A surface rich in arginine poses an awkward chemical problem: its charged groups are costly to take out of water, while the long stems beneath them offer nonpolar surface to pack against. The site studied here, on DNA polymerase III subunit chi from an Acidobacteriota bacterium, combined an arginine-rich helix with a strand of mixed polar and nonpolar residues.

Target sequence: MSSCIFHDTGAERRDPCLFGIVESALSRRERVLIYADGEARAADIDRMLWVLKQESFLPHRVMREEDRDAEIPVAIVTVEINPAQAGILIADGHCGLDFAVRFRVIHEFVTRTSPGVHQACRERYRAYRSRQVAVEHLREG

Starting sequence of the 67-residue minibinder: MSRITIMLNIAEQYLKEQGLDYDVTFQRIENGILLFLLDENGEEKQAVLAYSMSDEEIREAVKKALQ

Predicted starting complex, target first:
């Protein structure tokens, strides 16, 4: 049974929100898959995780289809694979619904660019609800 | 099925019966949820739903939120 949380943040709060999700999951010893929208974004996330957590043990890796290493607690991918065998998905990019619902917890992002702009995410809300996934919408970020 | 999922299903069924095209999401609050109803224009309506509400009370709360 999957649950989905849409994080409704201001643009500057999106990355801190993402890293807070990672930190929280690791404090519970849970593995995380981050689905990034393209290689440039994956590299950005990788760099930011390194900078933000350099004083703690936060193993993470950008992984490609040929990489299969279940010992990595945080995997960053740009294709629909789960090499970390993670139960938590951070959908920084929009992956397919059939892939996303394989995860126990799904984190999605809505970044407000103007008041009341939720239209871009309606199709994703519907897709999750059609699968009986409860969609929580967290305001703030 | 969780209580929250049941409440979402009730709200969605009401909307379907009224022929209304809203997407339903929520945020947890003390003793219930804050229900968000999102239309095609990006407009949002809200309803406070307590976990203790009956099916009919939930439907009425949604109806009032749409007015």

All structures and outcomes were computed, with predicted complexes judged at their interface, and none was measured. Each mutant was made from, and compared with, the best design so far, called the template. Mutations were always in the binder, and residues numbered above 100 belong to the target. The starting design had no reliably predicted pose.

T5N improved the modelled interface and became the template. The binder now had a credible pose, in which Asn5, on its first helix, hydrogen-bonded to the target's Arg129. The amide reaches farther than threonine's hydroxyl and may have helped to anchor this helix.

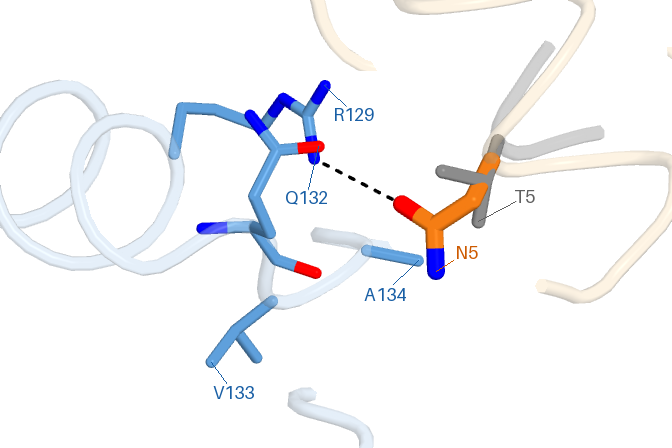
T5N beside Arg129, Gln132, Val133 and Ala134, with the old side chain in gray, the new one in orange and target residues in blue. In every panel, a dashed line is a polar contact in that particular model; only those that persist from model to model count as bonds in the text.

L8F+R28H+F36W brought a predicted loss, and the pose became uncertain again. In the template, the binder's Leu8 had packed against Arg129 and Ala134, Arg28 had formed a salt bridge with Glu136, and Phe36 had rested on His137 and Arg139. Added bulk or the missing charge could have been responsible.

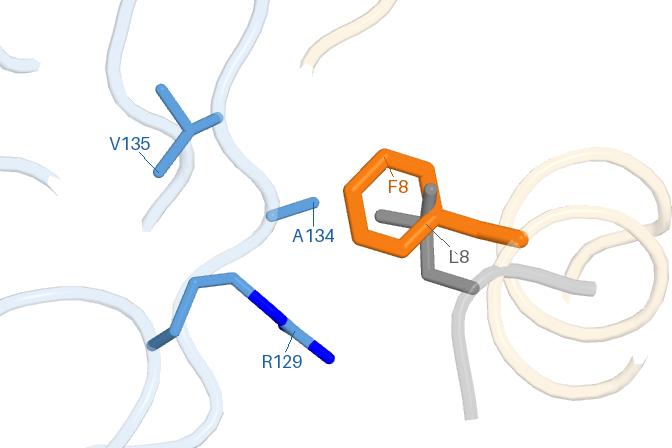
L8F with target residues Arg129, Ala134 and Val135.

With F26W+F36Q+Q46E, the modelled interface deteriorated sharply, leaving no dependable pose. Phe26, on the binder's first strand, had covered Ala134, Val135 and Glu136 while its backbone paired with Val135 and His137. A larger ring may have disturbed that pairing, but Phe36 was replaced too, as was Gln46, which had only grazed Arg139.

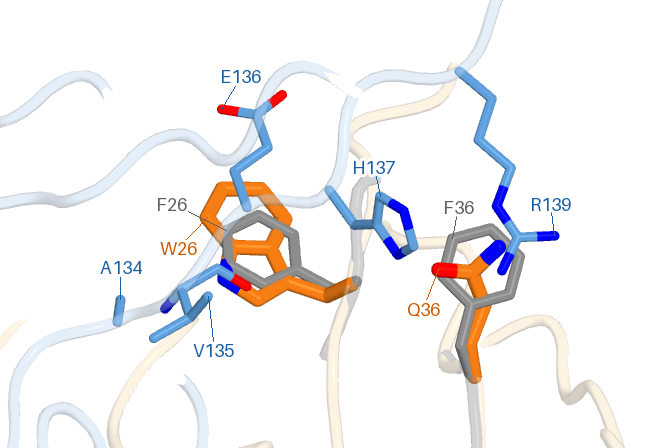
F26W and F36Q laid onto the template's pose, near Ala134, Val135, Glu136, His137 and Arg139.

D23A gave a predicted gain and was carried forward. Asp23, on the first strand, had formed salt bridges with Arg122 and Arg126, whereas alanine simply packed against those arginines and Tyr125. A small, uncharged group probably sat more easily against the target helix, outweighing the lost ion pairs.

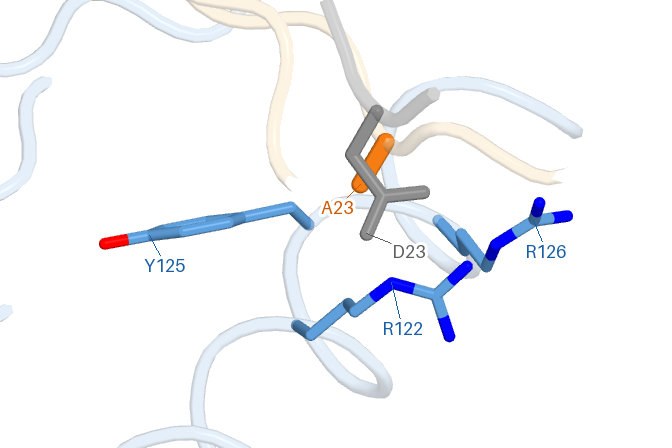
D23A facing Arg122, Tyr125 and Arg126.

A23I made the modelled interface deteriorate. Isoleucine touched the same residues as alanine, but the binder's Leu38 lost its packing on Tyr125, suggesting that the branched side chain crowded its surroundings.

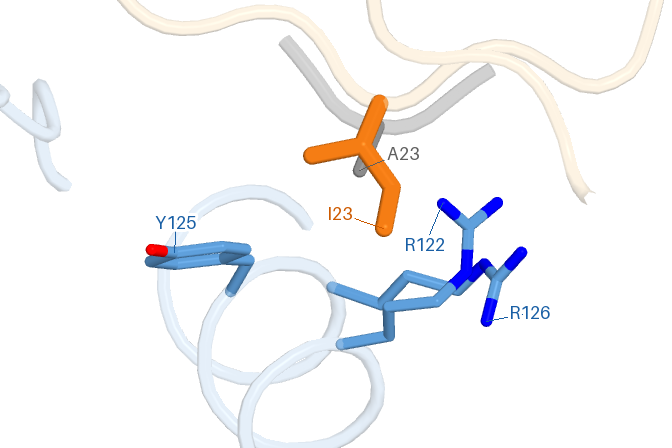
A23I among Arg122, Tyr125 and Arg126.

E12D produced a predicted loss. The salt bridge from this first-helix position to Arg129 survived, but the binder's hydrogen bonds from Asn5 to Arg129 and from Asn9 to Gln132 did not. Reaching the arginine with a shorter acid may have pulled the neighbouring groups out of alignment.

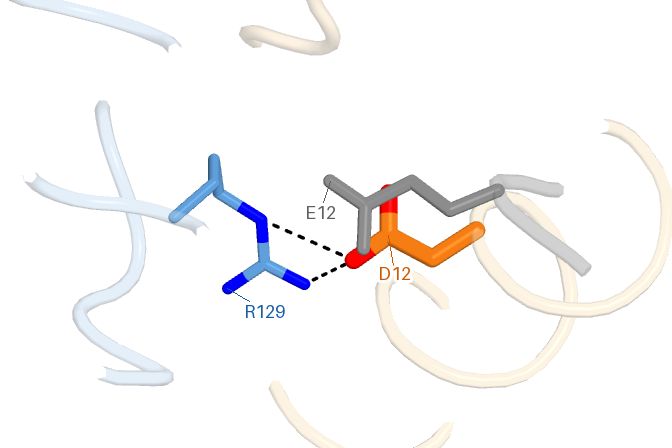
E12D and the target's Arg129.

The modelled interface improved with T25V+F36L+L38I, which became the template. Val25 kept threonine's packing on Tyr125 and Val135, with a methyl replacing the hydroxyl. On the second strand, Leu36 kept His137 but gave up Arg139, while Ile38 retained the backbone hydrogen bond to Arg122 and extended its packing from Tyr125 to His118 and Arg122. The binder's Glu44 also gained a hydrogen bond to His118. A closer nonpolar fit seemed plausible, though no single mutation could be credited.

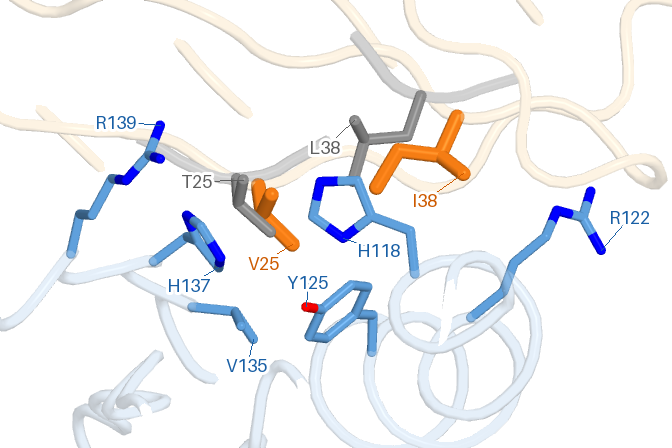
L38I and T25V with His118, Arg122, Tyr125, Val135 and His137.

N5Y+L36Y+E44S led to a predicted loss. Tyr5 reached the target's Met1 and Gln132 but gave up asparagine's hydrogen bonds to Arg129 and the Gln132 backbone, and Asn9 lost its bond to Gln132. Tyr36 packed on His118 instead of His137, and Ser44 made no lasting contact. Disruption of the first helix's polar network was one possible cause.

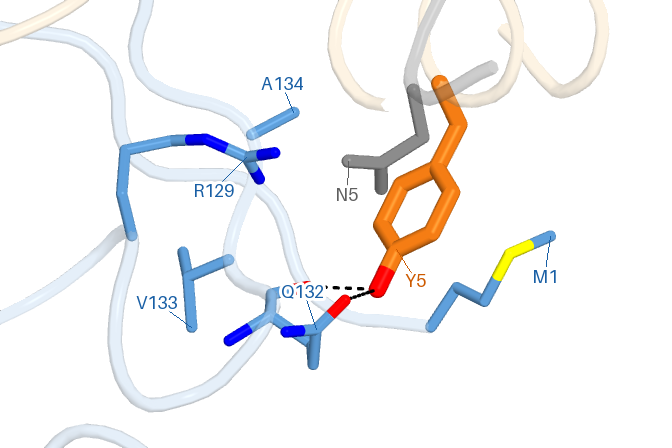
N5Y near the target's Met1, Arg129, Gln132 and Ala134.

For A23D+I38E+E40K, the predicted loss was large. Asp23 regained its salt bridges, but Glu38 only brushed the target, lacking isoleucine's packing and its backbone bond to Arg122. Lys40, in a loop, stayed as peripheral as the glutamate before it. Acids at these packing positions apparently suited the site poorly, despite the nearby arginines.

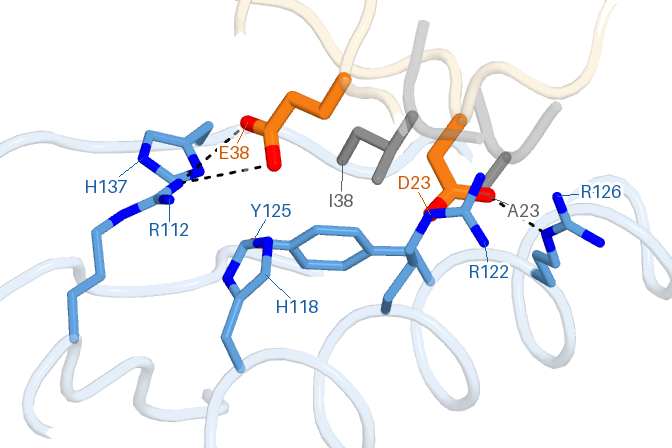
I38E and A23D with His118, Arg122, Tyr125, Arg126 and His137.

I38W caused the modelled interface to deteriorate severely. Tryptophan kept the backbone bond to Arg122 and still lay against His118 and Tyr125, but traded packing on Arg122 for His137, and Glu44 lost its hydrogen bond to His118. The rigid indole probably fitted this space less well than a compact aliphatic group.

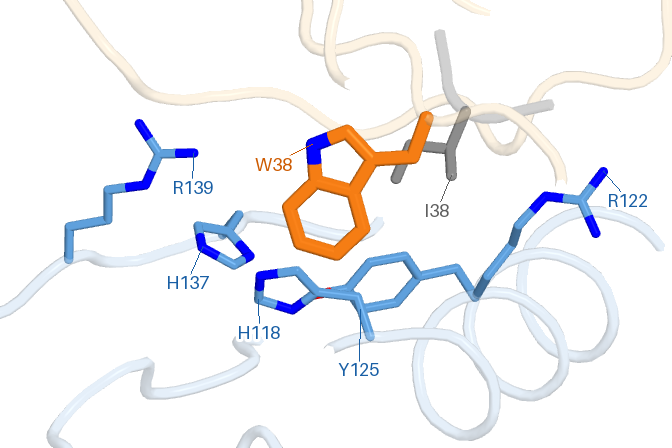
I38W among His118, Arg122, Tyr125 and His137.

L8N left the modelled interface about level, so the template stood. Asparagine only skimmed Arg129 and Ala134, where leucine had packed, and Asn5 lost its hydrogen bonds. Glu12 gained packing on Arg129, but the contacts did not clearly explain why so little was lost overall.

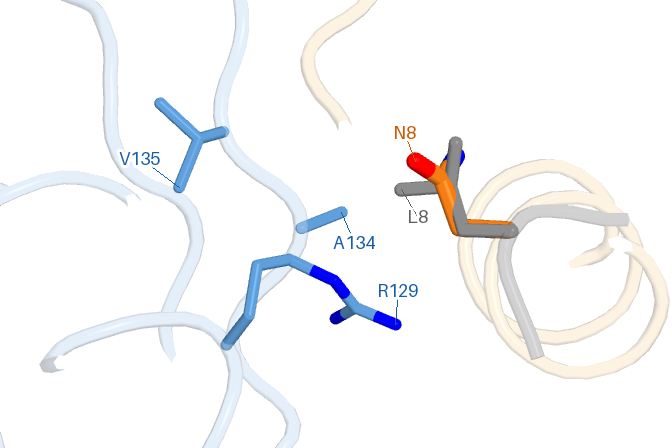
L8N next to Arg129, Ala134 and Val135.

A large predicted loss followed F26H. Histidine preserved the backbone pairing and even added a hydrogen bond to the Val135 backbone, but no longer packed on that residue. The binder's Asn5 also slipped away from Gln132 and Ala134, and Ile38 from His118. The smaller, more polar ring presumably covered the target strand too poorly.

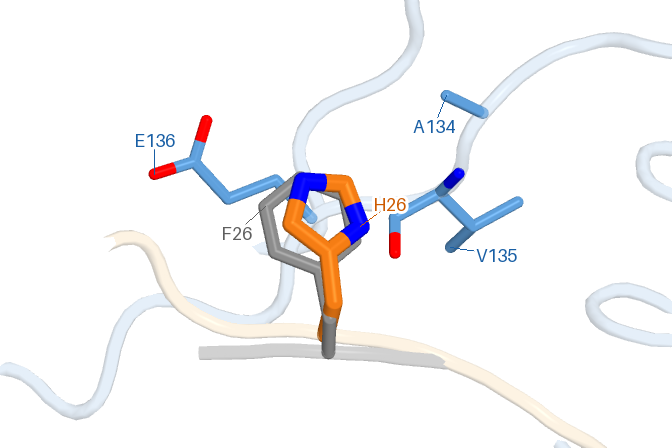
F26H over Ala134, Val135 and Glu136.

With L8E, the modelled interface deteriorated markedly. Glutamate formed a salt bridge with Arg129 but lost leucine's packing on Ala134, while the hydrogen bonds from Asn5 to Arg129 and Glu44 to His118 disappeared. Since neutral asparagine had been tolerated, the likely trouble was a charge in a partly sheltered spot, competing for an arginine already paired with Glu12.

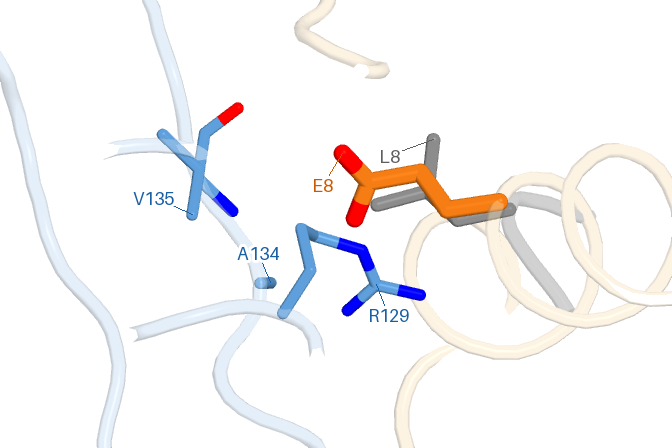
L8E beside Arg129, Ala134 and Val135.

A23W resulted in a large predicted loss. Where alanine had rested on Arg126, tryptophan reached the target's Phe6, Val110, His118, Cys121, Arg122 and Tyr125. The whole binder shifted, and Asn5 lost its contacts with Arg129, Gln132 and Ala134. The ring seemingly found room only at the expense of the fit elsewhere.

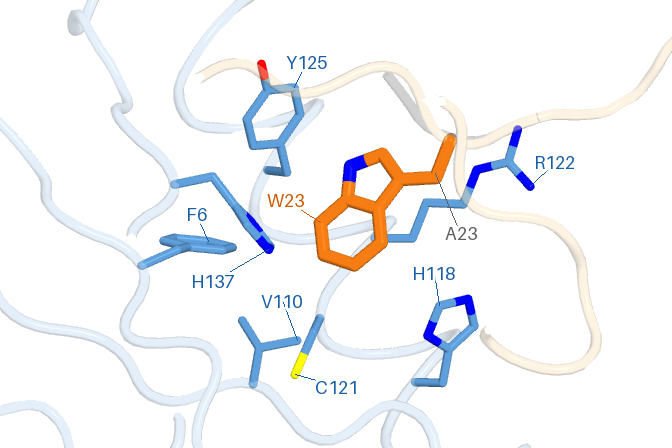
A23W with the template laid onto the new pose, near the target's Phe6, Val110, His118, Cys121, Arg122 and Tyr125.

N5L+A23D+V24Y made the modelled interface deteriorate steeply. Leu5 packed on the target's Met1 but could not make asparagine's side-chain hydrogen bonds. Asp23 again paired with Arg122 and Arg126, and Tyr24 settled on Arg129, which valine had hardly reached. Meanwhile, the binder's Leu8 lost Arg129, Asn9 lost Gln132 and Asp21 lost its backbone bond to Arg122. Any of the three mutations could have contributed.

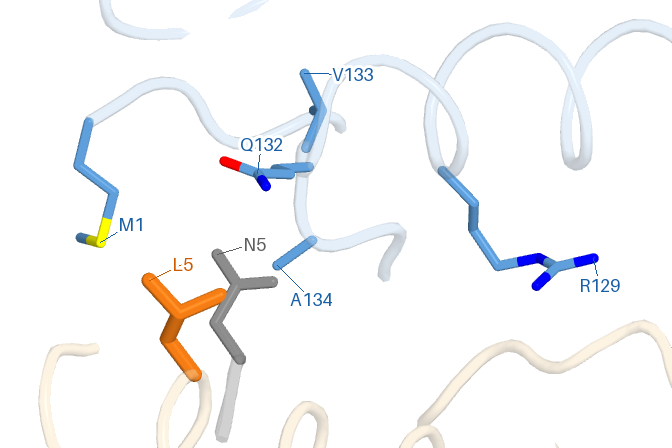
N5L with the target's Met1, Arg129, Gln132 and Ala134.

V48P yielded a predicted gain and was adopted. Neither valine nor proline at this third-strand position made a persistent contact with the target, so the contacts offered no explanation. Proline restricts the backbone and may have acted through the binder's own shape.

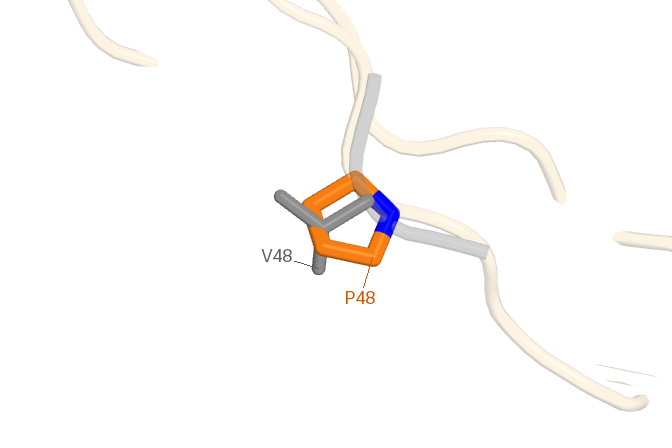
V48P, with no target residue close enough to be drawn.

The modelled interface was essentially unchanged by F26Y, and the template was retained. Tyrosine reproduced phenylalanine's packing on Ala134, Val135 and Glu136, along with its backbone pairing. The shared six-membered ring appeared to be what mattered.

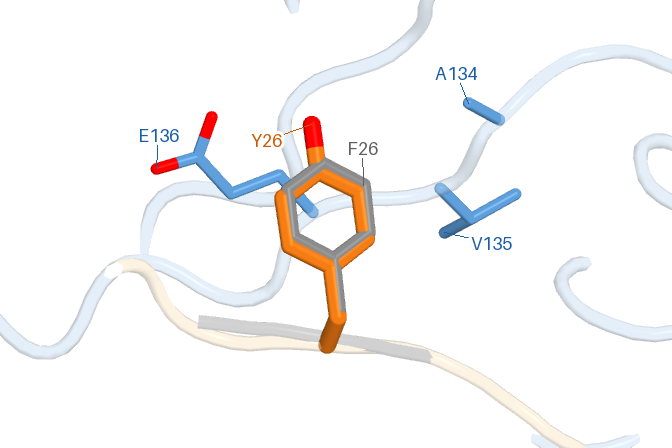
F26Y against Ala134, Val135 and Glu136.

E44R brought neither a clear predicted gain nor a loss, and was not carried forward. Glu44, on the third strand, had hydrogen-bonded to His118 and formed a salt bridge with Arg139. Arginine merely brushed His118, and Leu36 lost its packing on His137. Tolerance of this charge reversal suggested that Glu44's contacts contributed little, and that their loss was a weak explanation for earlier setbacks.

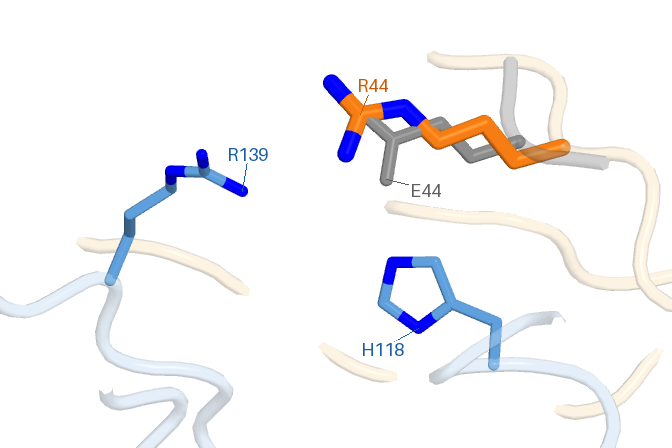
E44R near His118 and Arg139.

The best design was T5N+D23A+T25V+F36L+L38I+V48P. Its modelled interface was greatly improved over the start and was predicted with confidence.

Final sequence: MSRINIMLNIAEQYLKEQGLDYAVVFQRIENGILLLLIDENGEEKQAPLAYSMSDEEIREAVKKALQ

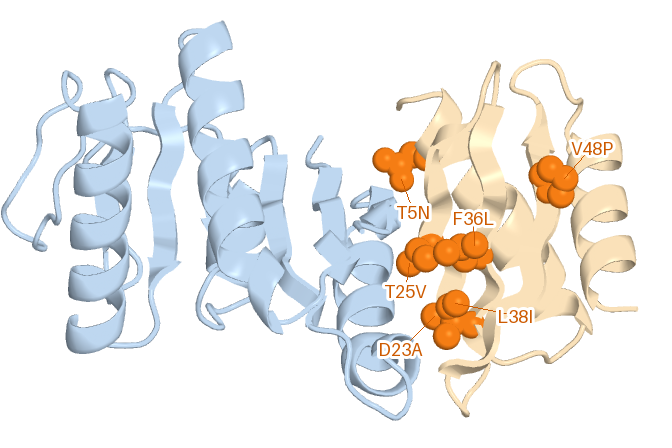
The whole final complex, with the target in pale blue, the binder in pale orange and the side chains that differ from the start as orange spheres.

Overall, the predictions favored a binder strand that paired with the target's Val135 and His137 through the backbone at position 26 and carried phenylalanine or tyrosine there. Alongside it, the binder's Gln27 hydrogen-bonded to His137 and Arg28 paired with Glu136, though neither was tested alone. On the binder's first helix, Asn5, Asn9 and a full-length Glu12 supplied polar partners for Arg129 and Gln132, with an uncharged residue at position 8.

Against the target helix, the predictions favored alanine at binder position 23 and compact aliphatic residues at 25 and 38, introduced together with Leu36 beside His137. The loop residue Asp21 provided the salt bridges to Arg122 and Arg126. Proline was preferred at 48, and position 44 tolerated either charge. The features to avoid were bulk at 23 or 38, histidine at 26, a shortened acid at 12, and acids at 8 or 23, where salt bridges to the target's arginines came with a poorer modelled interface.